The binder covers a strand near the C-terminus of the target, a YNCE-like beta-propeller domain-containing protein from Acidobacteriota, along with the neighboring strands and loops. The binding effects described here, like the structures behind them, are computed rather than measured.

Target sequence: MVFTSDQTKPRLAVIDTATNKVKAWVPLPGTGYGTASTQDGRWLLVAVPHENKVAVVDLEALKVVRTVDVPSAPQEILVRPDNQVAYVSCNVSHKVAAIDLAGWKVQKLIDAGKGADGLAWAAQ

Starting minibinder, 69 residues: SNEFYLIGVRVRVLEVEGDAVLLAFSVPDPDARESSMEALALALAEDYEVDYSLEPGRPATFTFRPRRR

Co-folded model of the target and the binder:
């Protein structure tokens, strides 16, 4: 299955790759932007810029099971390879929010500065 | 200063976590944003395994790991 945000409605399309047809719609709290799945394949994180949230979609149930409040205009999400933290770029506030994946809360805000066009995690 | 330029991309170290780092990239020319991110990924791929996501209108994400031989 492939997941894509509807650019005009508050929903996530679930696409059957065998048919290229929409299999299901997942309601979102607002229009979705960047997505990233957790490394264990259980959750899909969806940036919701207009609501200043990250929606957490249960990939088995295909529904939003929680939201995480983040700074203004979250756009893209980077899940750490160790599956402990997700970093969310929040362009308007010039912050990166670090979401703890065990407790589903922002554990810190990192100053990213203006014009952050990309994020990277560089591990040994 | 914790920032420098690489292939016309401004690189800033945001955090150090053990022997890993979180980086931010910014491209001064918005018209070159996506091509600069691709060039950066290709240049670093010589020394690192690079996984990246690059979508129009969204910040890029990268994960770099040392190459295994």
């Amino acid at each position: 299955m492939v997941f894509t945000s509807d650019q005009t409605k508050p929903r996530l399309a679930v696409i059957d790759t065998a048919t290229n047809k929409v299999k299901a719609w997942v309601p979102l709290p607002g229009t979705g932007y960047g997505t990233a799945s957790t490394q264990d394949g259980r959750w899909l994180l969806v940036a919701v810029p207009h609501e200043n949230k990250v929606a957490v979609v249960d990939l088995e149930a295909l529904k939003v099971v929680r939201t995480v409040d983040v700074p203004s205009a979250p756009q893209e999400i980077l899940v750490r390879p160790d599956n402990q933290v997700a970093y969310v770029s929040c362009n308007v506030s010039h912050k990166v929010a670090a979401i703890d994946l065990a407790g589903w809360k922002v554990q810190k805000l990192i100053d990213a500065g203006k014009g952050a066009d990309g994020l990277a995690w560089a591990a040994q | 200063s914790n920032e420098f330029y690489l292939i016309g991309v401004r690189v800033r170290v945001l955090e150090v976590e053990g022997d890993a780092v979180l980086l931010a990239f910014s491209v001064p020319d918005p018209d070159a944003r996506e091509s600069s991110m691709e060039a950066l990924a290709l240049a670093l791929a010589e020394d690192y395994e690079v996984d990246y996501s690059l979508e129009p209108g969204r910040p890029a994400t990268f994960t770099f790991r040392p190459r295994r031989r």

At the start, binder strands 3 and 5 flank the target segment from Asp117 to Ala123 and hydrogen-bond to its backbone. Each round modifies the parent, meaning the best design so far.

The first round tests L14K. Binding-wise, the variant is predicted to be severely impaired. Leu14, on binder strand 2, rests against the target's Ile110 and Ala112, whereas the lysine variant has no reliable docking arrangement. A charged amine probably suits this nonpolar patch poorly.

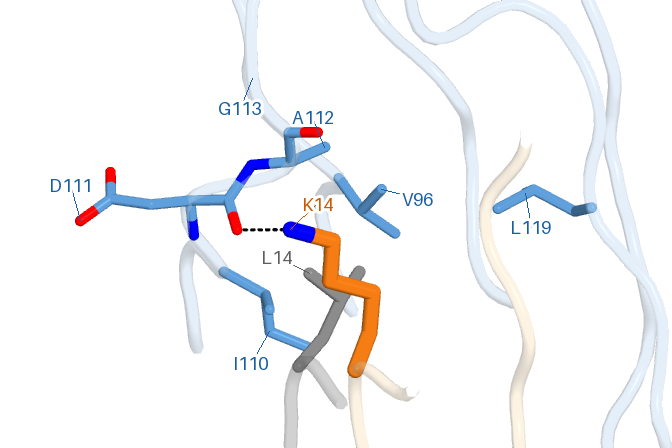
L14K near target Ile110 and Ala112, with the old side chain gray, the new one orange and target residues blue. The close-ups each come from a single predicted structure, whose polar contacts are dashed; only those that persist from model to model count as bonds in the text.

Introducing L23I and P66H into the binder greatly decreases its predicted affinity. In the parent, Leu23 on strand 3 pairs with the backbone of target Ala120, and Pro66 on strand 5 lies against target Ala123 and Gln124. The variant cannot be placed with confidence, and either substitution could be responsible.

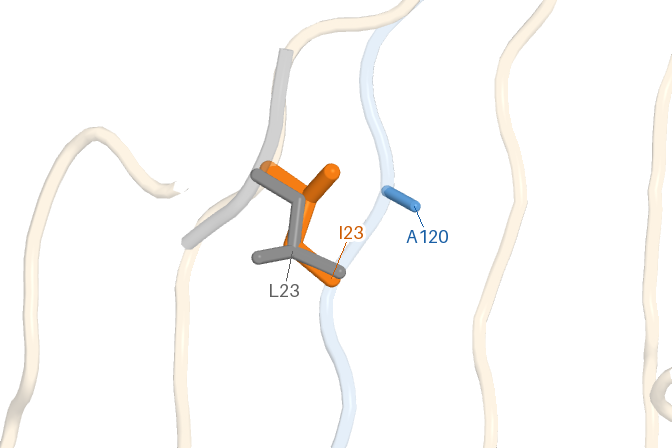
L23I beside target Ala120.

In terms of predicted binding, M37I makes the binder far inferior to the parent. Met37, in helix 1, only grazes target Asp117, yet the variant has no dependable binding mode. So light a contact does not explain the loss, though a beta-branched residue might disturb the helix.

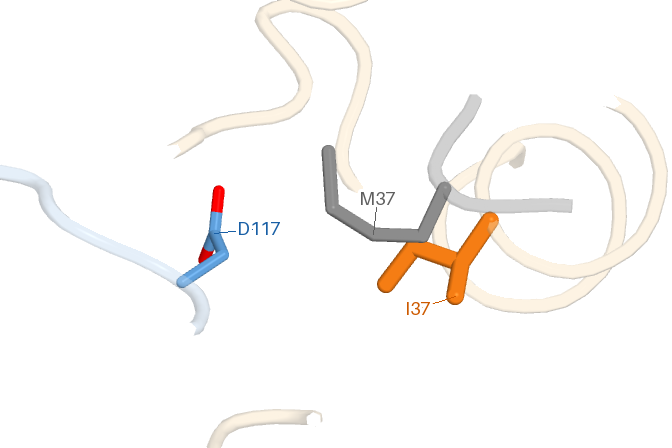
M37I beside target Asp117.

With F25T and T61W, the computed affinity falls sharply. The parent's Phe25, on strand 3, bonds to the backbone of target Asp117 and Gly118 and covers Gly118 and Ala120, while its loop residue Thr61 touches target Leu78. No convincing complex emerges. Threonine may leave those small target residues uncovered, but the tryptophan could also contribute.

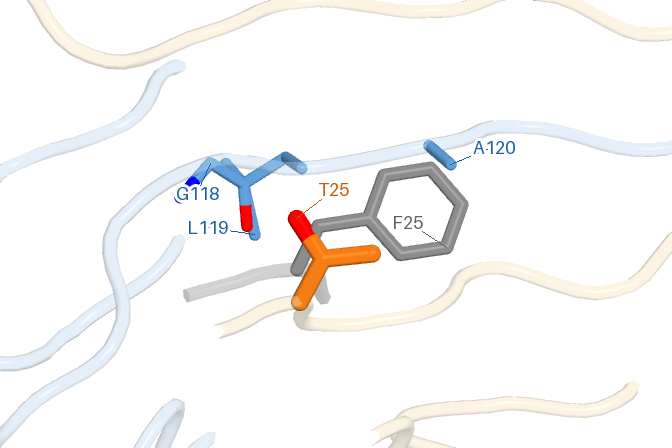
F25T near target Gly118, Leu119 and Ala120.

Benchmarked against the parent, the variant with V21A and S26T ranks far higher for predicted binding. Both sit on strand 3. Ala21 keeps valine's backbone pairing with target Ala122. Thr26 lies against target Gly115 as serine does, and adds a hydrogen bond to its backbone. Threonine's preference for strands may help, although the two effects cannot be separated. Both substitutions are carried forward.

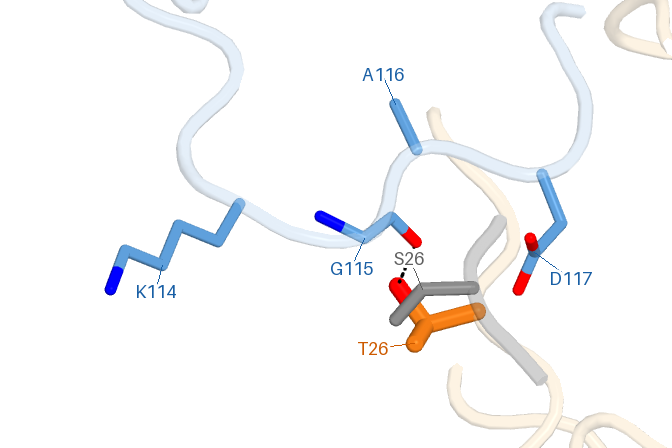
S26T beside target Gly115, Ala116 and Asp117.

The next round pairs S53T with T61F, both in binder loops. Binding-wise, the variant is predicted to be improved. Ser53 has no persistent target contact, but Thr53 meets Tyr33 and hydrogen-bonds to Glu76. Position 61 trades its contact with target Leu78 for a broad site formed by Gln75, Glu76, Ser89, Asn91 and Ala116 through Leu119, which the ring plausibly fills better than threonine can. The binder shifts, and Thr26 loses its bond to Gly115. Either substitution may supply the gain, and both enter the parent.

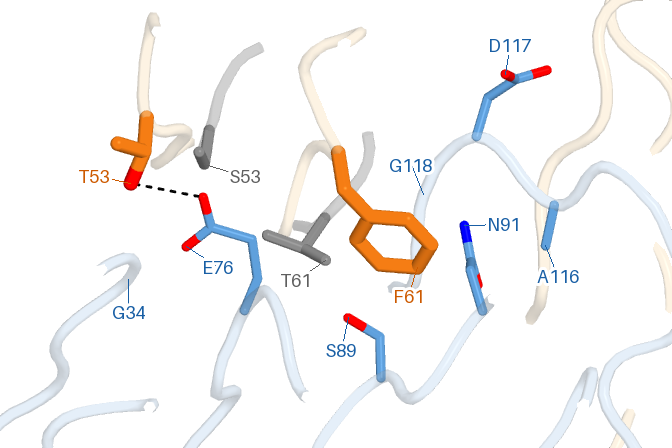
T61F and S53T near target Glu76, Ser89, Asn91 and Asp117, with the old binder overlaid on the new pose.

Introducing F25L and F64Q greatly decreases the modelled affinity. Leu25 keeps its backbone bonds but loses phenylalanine's contact with target Leu119. On strand 5, Phe64 pairs with target Leu119 and Trp121 and covers Ala120; Gln64 keeps the Trp121 pairing and touches Ala122 instead. The binder moves, perhaps because both rings over Ala120 are gone.

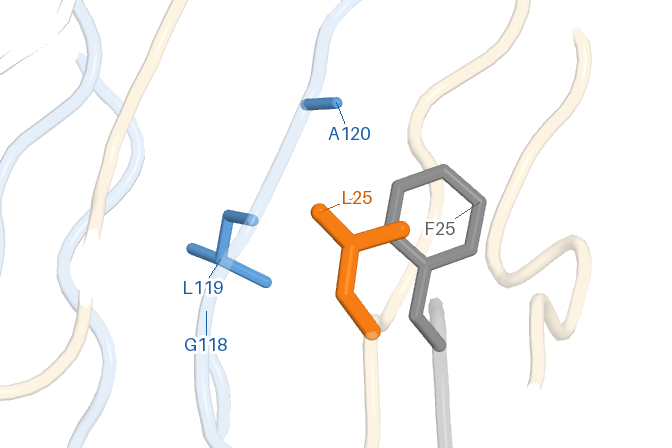
F25L near target Gly118, Leu119 and Ala120.

In terms of predicted binding, F64Q alone leaves the binder far inferior to the parent. Gln64 only brushes target Trp121, Ala122 and Ala123, giving up the backbone pairing and the Ala120 contact. As the binder shifts, its Thr53 also loses Tyr33 and Glu76. A flexible amide appears to be a poor replacement for a ring on this nonpolar surface.

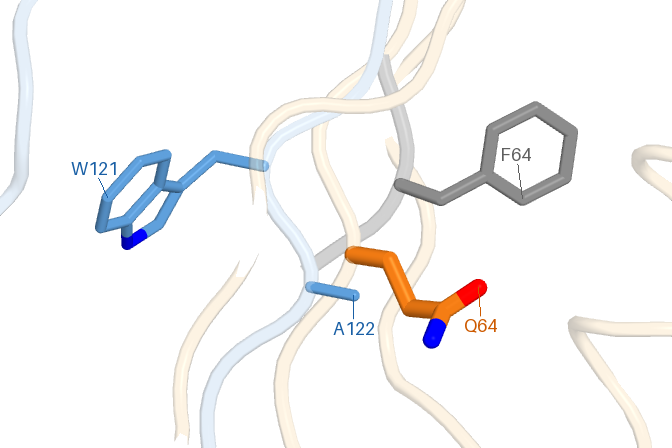
F64Q near target Trp121 and Ala122, with the old binder overlaid on the new pose.

With V27H and F64L, the expected affinity falls steeply. In its loop, His27 retains valine's backbone bond to target Asp117. Leu64 still covers target Ala120 and reaches Ala122, but pairs with Trp121 and Ala123 rather than Leu119 and Trp121. Nonpolar character alone may be insufficient at position 64, though the histidine could be the cause instead.

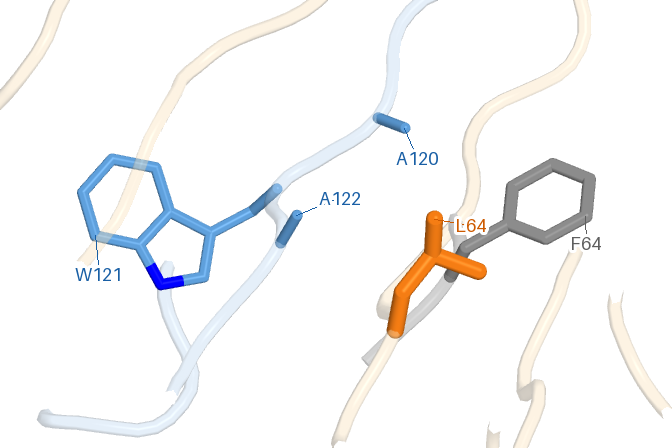
F64L near target Ala120, Trp121 and Ala122.

Benchmarked against the parent, the D19N variant ranks about equally for predicted binding. The loop residue Asp19 skims the target's last residues, and Asn19 forms a backbone hydrogen bond with Gln124. A bond to a presumably mobile chain end seems to be worth little, and the parent keeps Asp19.

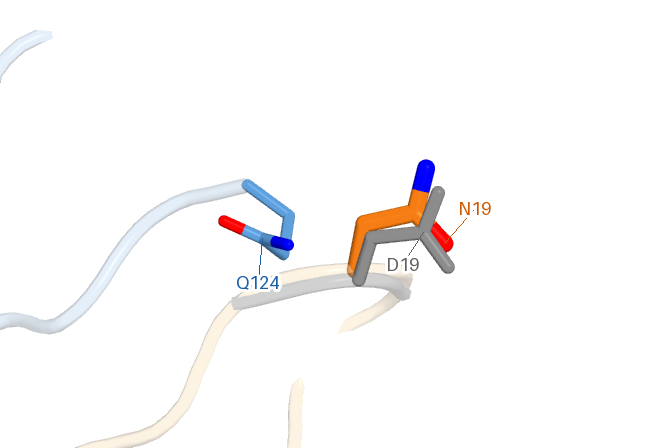
D19N beside target Gln124.

The next round tests F25L by itself. Binding-wise, the variant is predicted to be severely impaired. Leu25 has the same backbone bonds as Phe25 and still touches target Gly118, Leu119 and Ala120, so its own contacts do not explain the drop. The binder shifts, however, and loses contacts with target Ile110, Ala122 and Ala123. The flat ring may seat the strand in a way that leucine cannot.

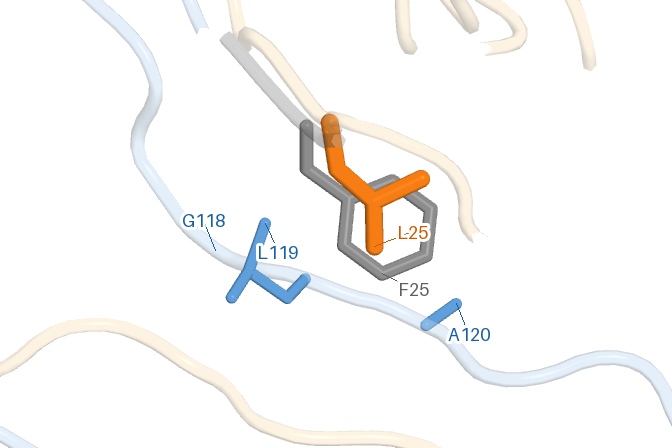
F25L over target Gly118, Leu119 and Ala120.

Introducing M37F greatly decreases the computed affinity. Both side chains touch target Asp117, but the binder repositions, separating its Leu23 from target Ala122 and its Phe25 from target Leu119. Since isoleucine also fares poorly here, this helix position may need methionine's slender, flexible chain.

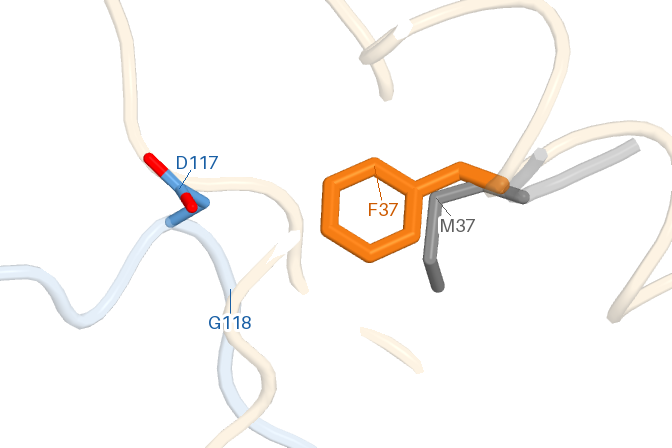
M37F near target Asp117 and Gly118, with the old binder overlaid on the new pose.

In terms of predicted binding, E15D with F64Y makes the binder inferior to the parent. On strand 2, the shorter Asp15 keeps the salt bridge to target Lys108 and the contact with Ile110, but no longer packs against the lysine. Tyr64 still covers target Ala120 and pairs with Leu119, while the backbone bond to Trp121 passes to binder Tyr48. The loss is milder than in the other rounds at position 64, possibly because the ring survives, but it cannot be assigned to one substitution.

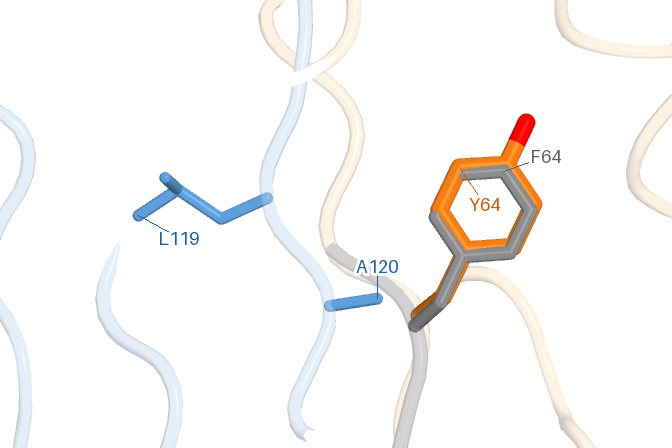
F64Y near target Leu119 and Ala120.

With L14I, the predicted affinity rises. Ile14 touches the same target residues as leucine, Ile110 and Ala112. Elsewhere, binder Leu22 gains target Leu119, Asp19 reaches Gln124, and Tyr48 bonds to the backbone of Trp121. Unlike lysine, isoleucine keeps the patch nonpolar, and its branching may steady strand 2. Ile14 joins the parent.

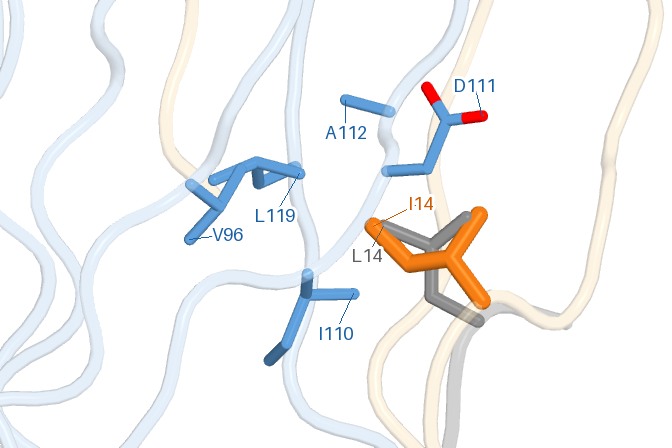
L14I near target Val96, Ile110, Ala112 and Leu119.

Benchmarked against the parent, the variant with Y48W and F61L ranks far lower for predicted binding. On strand 4, Trp48 lacks tyrosine's hydroxyl, loses the bond to target Trp121 and only grazes the chain end. Leu61 touches target Glu76, Leu78 and Leu119 but gives up Ser89, Asn91 and Ala116 through Gly118, and the binder shifts. Either the missing bond or the underfilled site could account for the result.

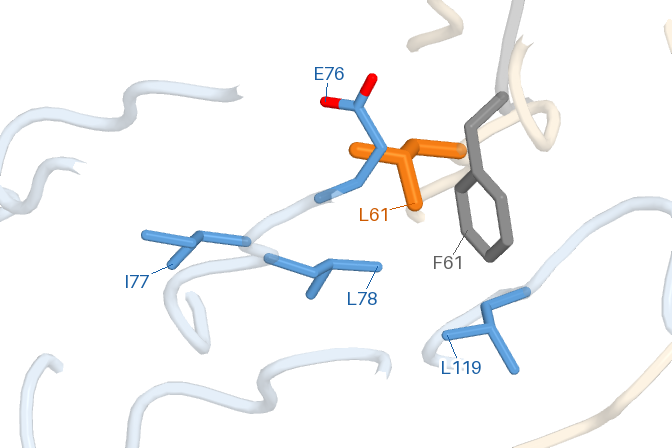
F61L near target Glu76, Leu78 and Leu119, with the old binder overlaid on the new pose.

The next round combines L22E and L54F. Binding-wise, the variant is predicted to be severely impaired. Leu22, on strand 3, nestles among the target's Tyr87, Leu119 and Trp121, and the loop residue Leu54 makes a backbone bond to target Gln7. The variant finds no trustworthy placement. Burying a carboxylate among those hydrophobic side chains is likely costly, although Phe54 may contribute.

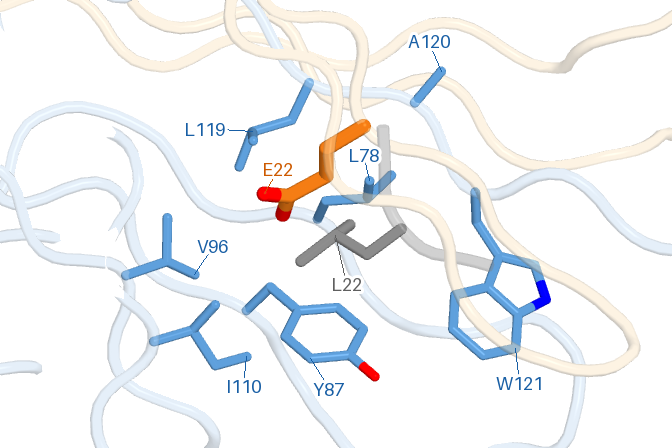
L22E near target Tyr87, Leu119 and Trp121, with the variant overlaid on the parent's pose.

Introducing L22R and F62H greatly decreases the modelled affinity. Arginine brings the opposite charge to Leu22's hydrophobic site, while histidine replaces Phe62, a strand 5 residue paired with the backbone of target Asp117 and Leu119. The binding geometry is again unresolved. This is consistent with position 22 rejecting either charge, though neither is tested alone.

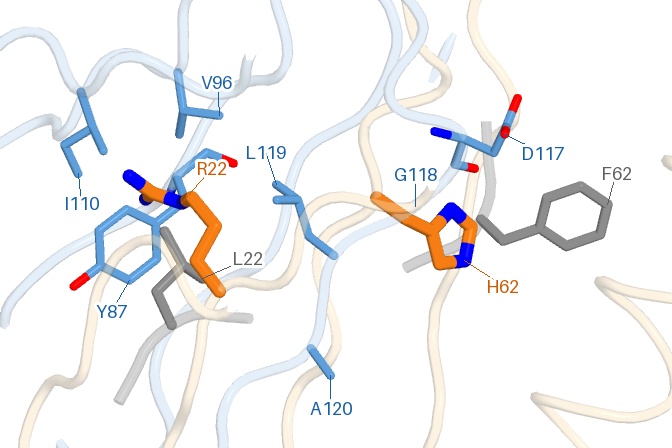
L22R and F62H near target Tyr87, Asp117 and Leu119, with the variant overlaid on the parent's pose.

The best design overall carries L14I, V21A, S26T, S53T and T61F. It is predicted to bind far better than the starting binder, with a confidently modelled interface.

Final sequence: SNEFYLIGVRVRVIEVEGDAALLAFTVPDPDARESSMEALALALAEDYEVDYTLEPGRPAFFTFRPRRR

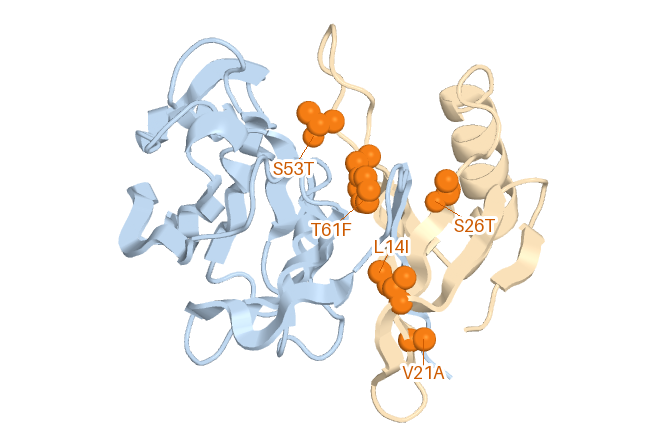
The final complex, with the target pale blue, the binder pale orange and side chains that differ from the start as orange spheres.

The predictions favor a binder that pairs with both sides of the target's Asp117 to Ala122 backbone, through binder positions 21, 23, 25, 62 and 64, and covers the small Gly118 and Ala120 with phenylalanines at 25 and 64. They also favor isoleucine at 14 against target Ile110 and Ala112, and methionine at 37 beside Asp117.

Combined substitutions give less direct support to leucine at 22 among target Tyr87, Leu119 and Trp121, phenylalanine at 61 near Ser89 and Asn91, and alanine at 21 with threonine at 26. Polar support in the model comes from binder Thr53 to Glu76, Tyr48 to the Trp121 backbone, and salt bridges from Glu15 to Lys108 and Arg33 to Asp117. The predictions argue against charges on the nonpolar patches, smaller or polar replacements for the phenylalanines, and branched or aromatic residues at 37, and they show no benefit from an extra bond to the target's C-terminus.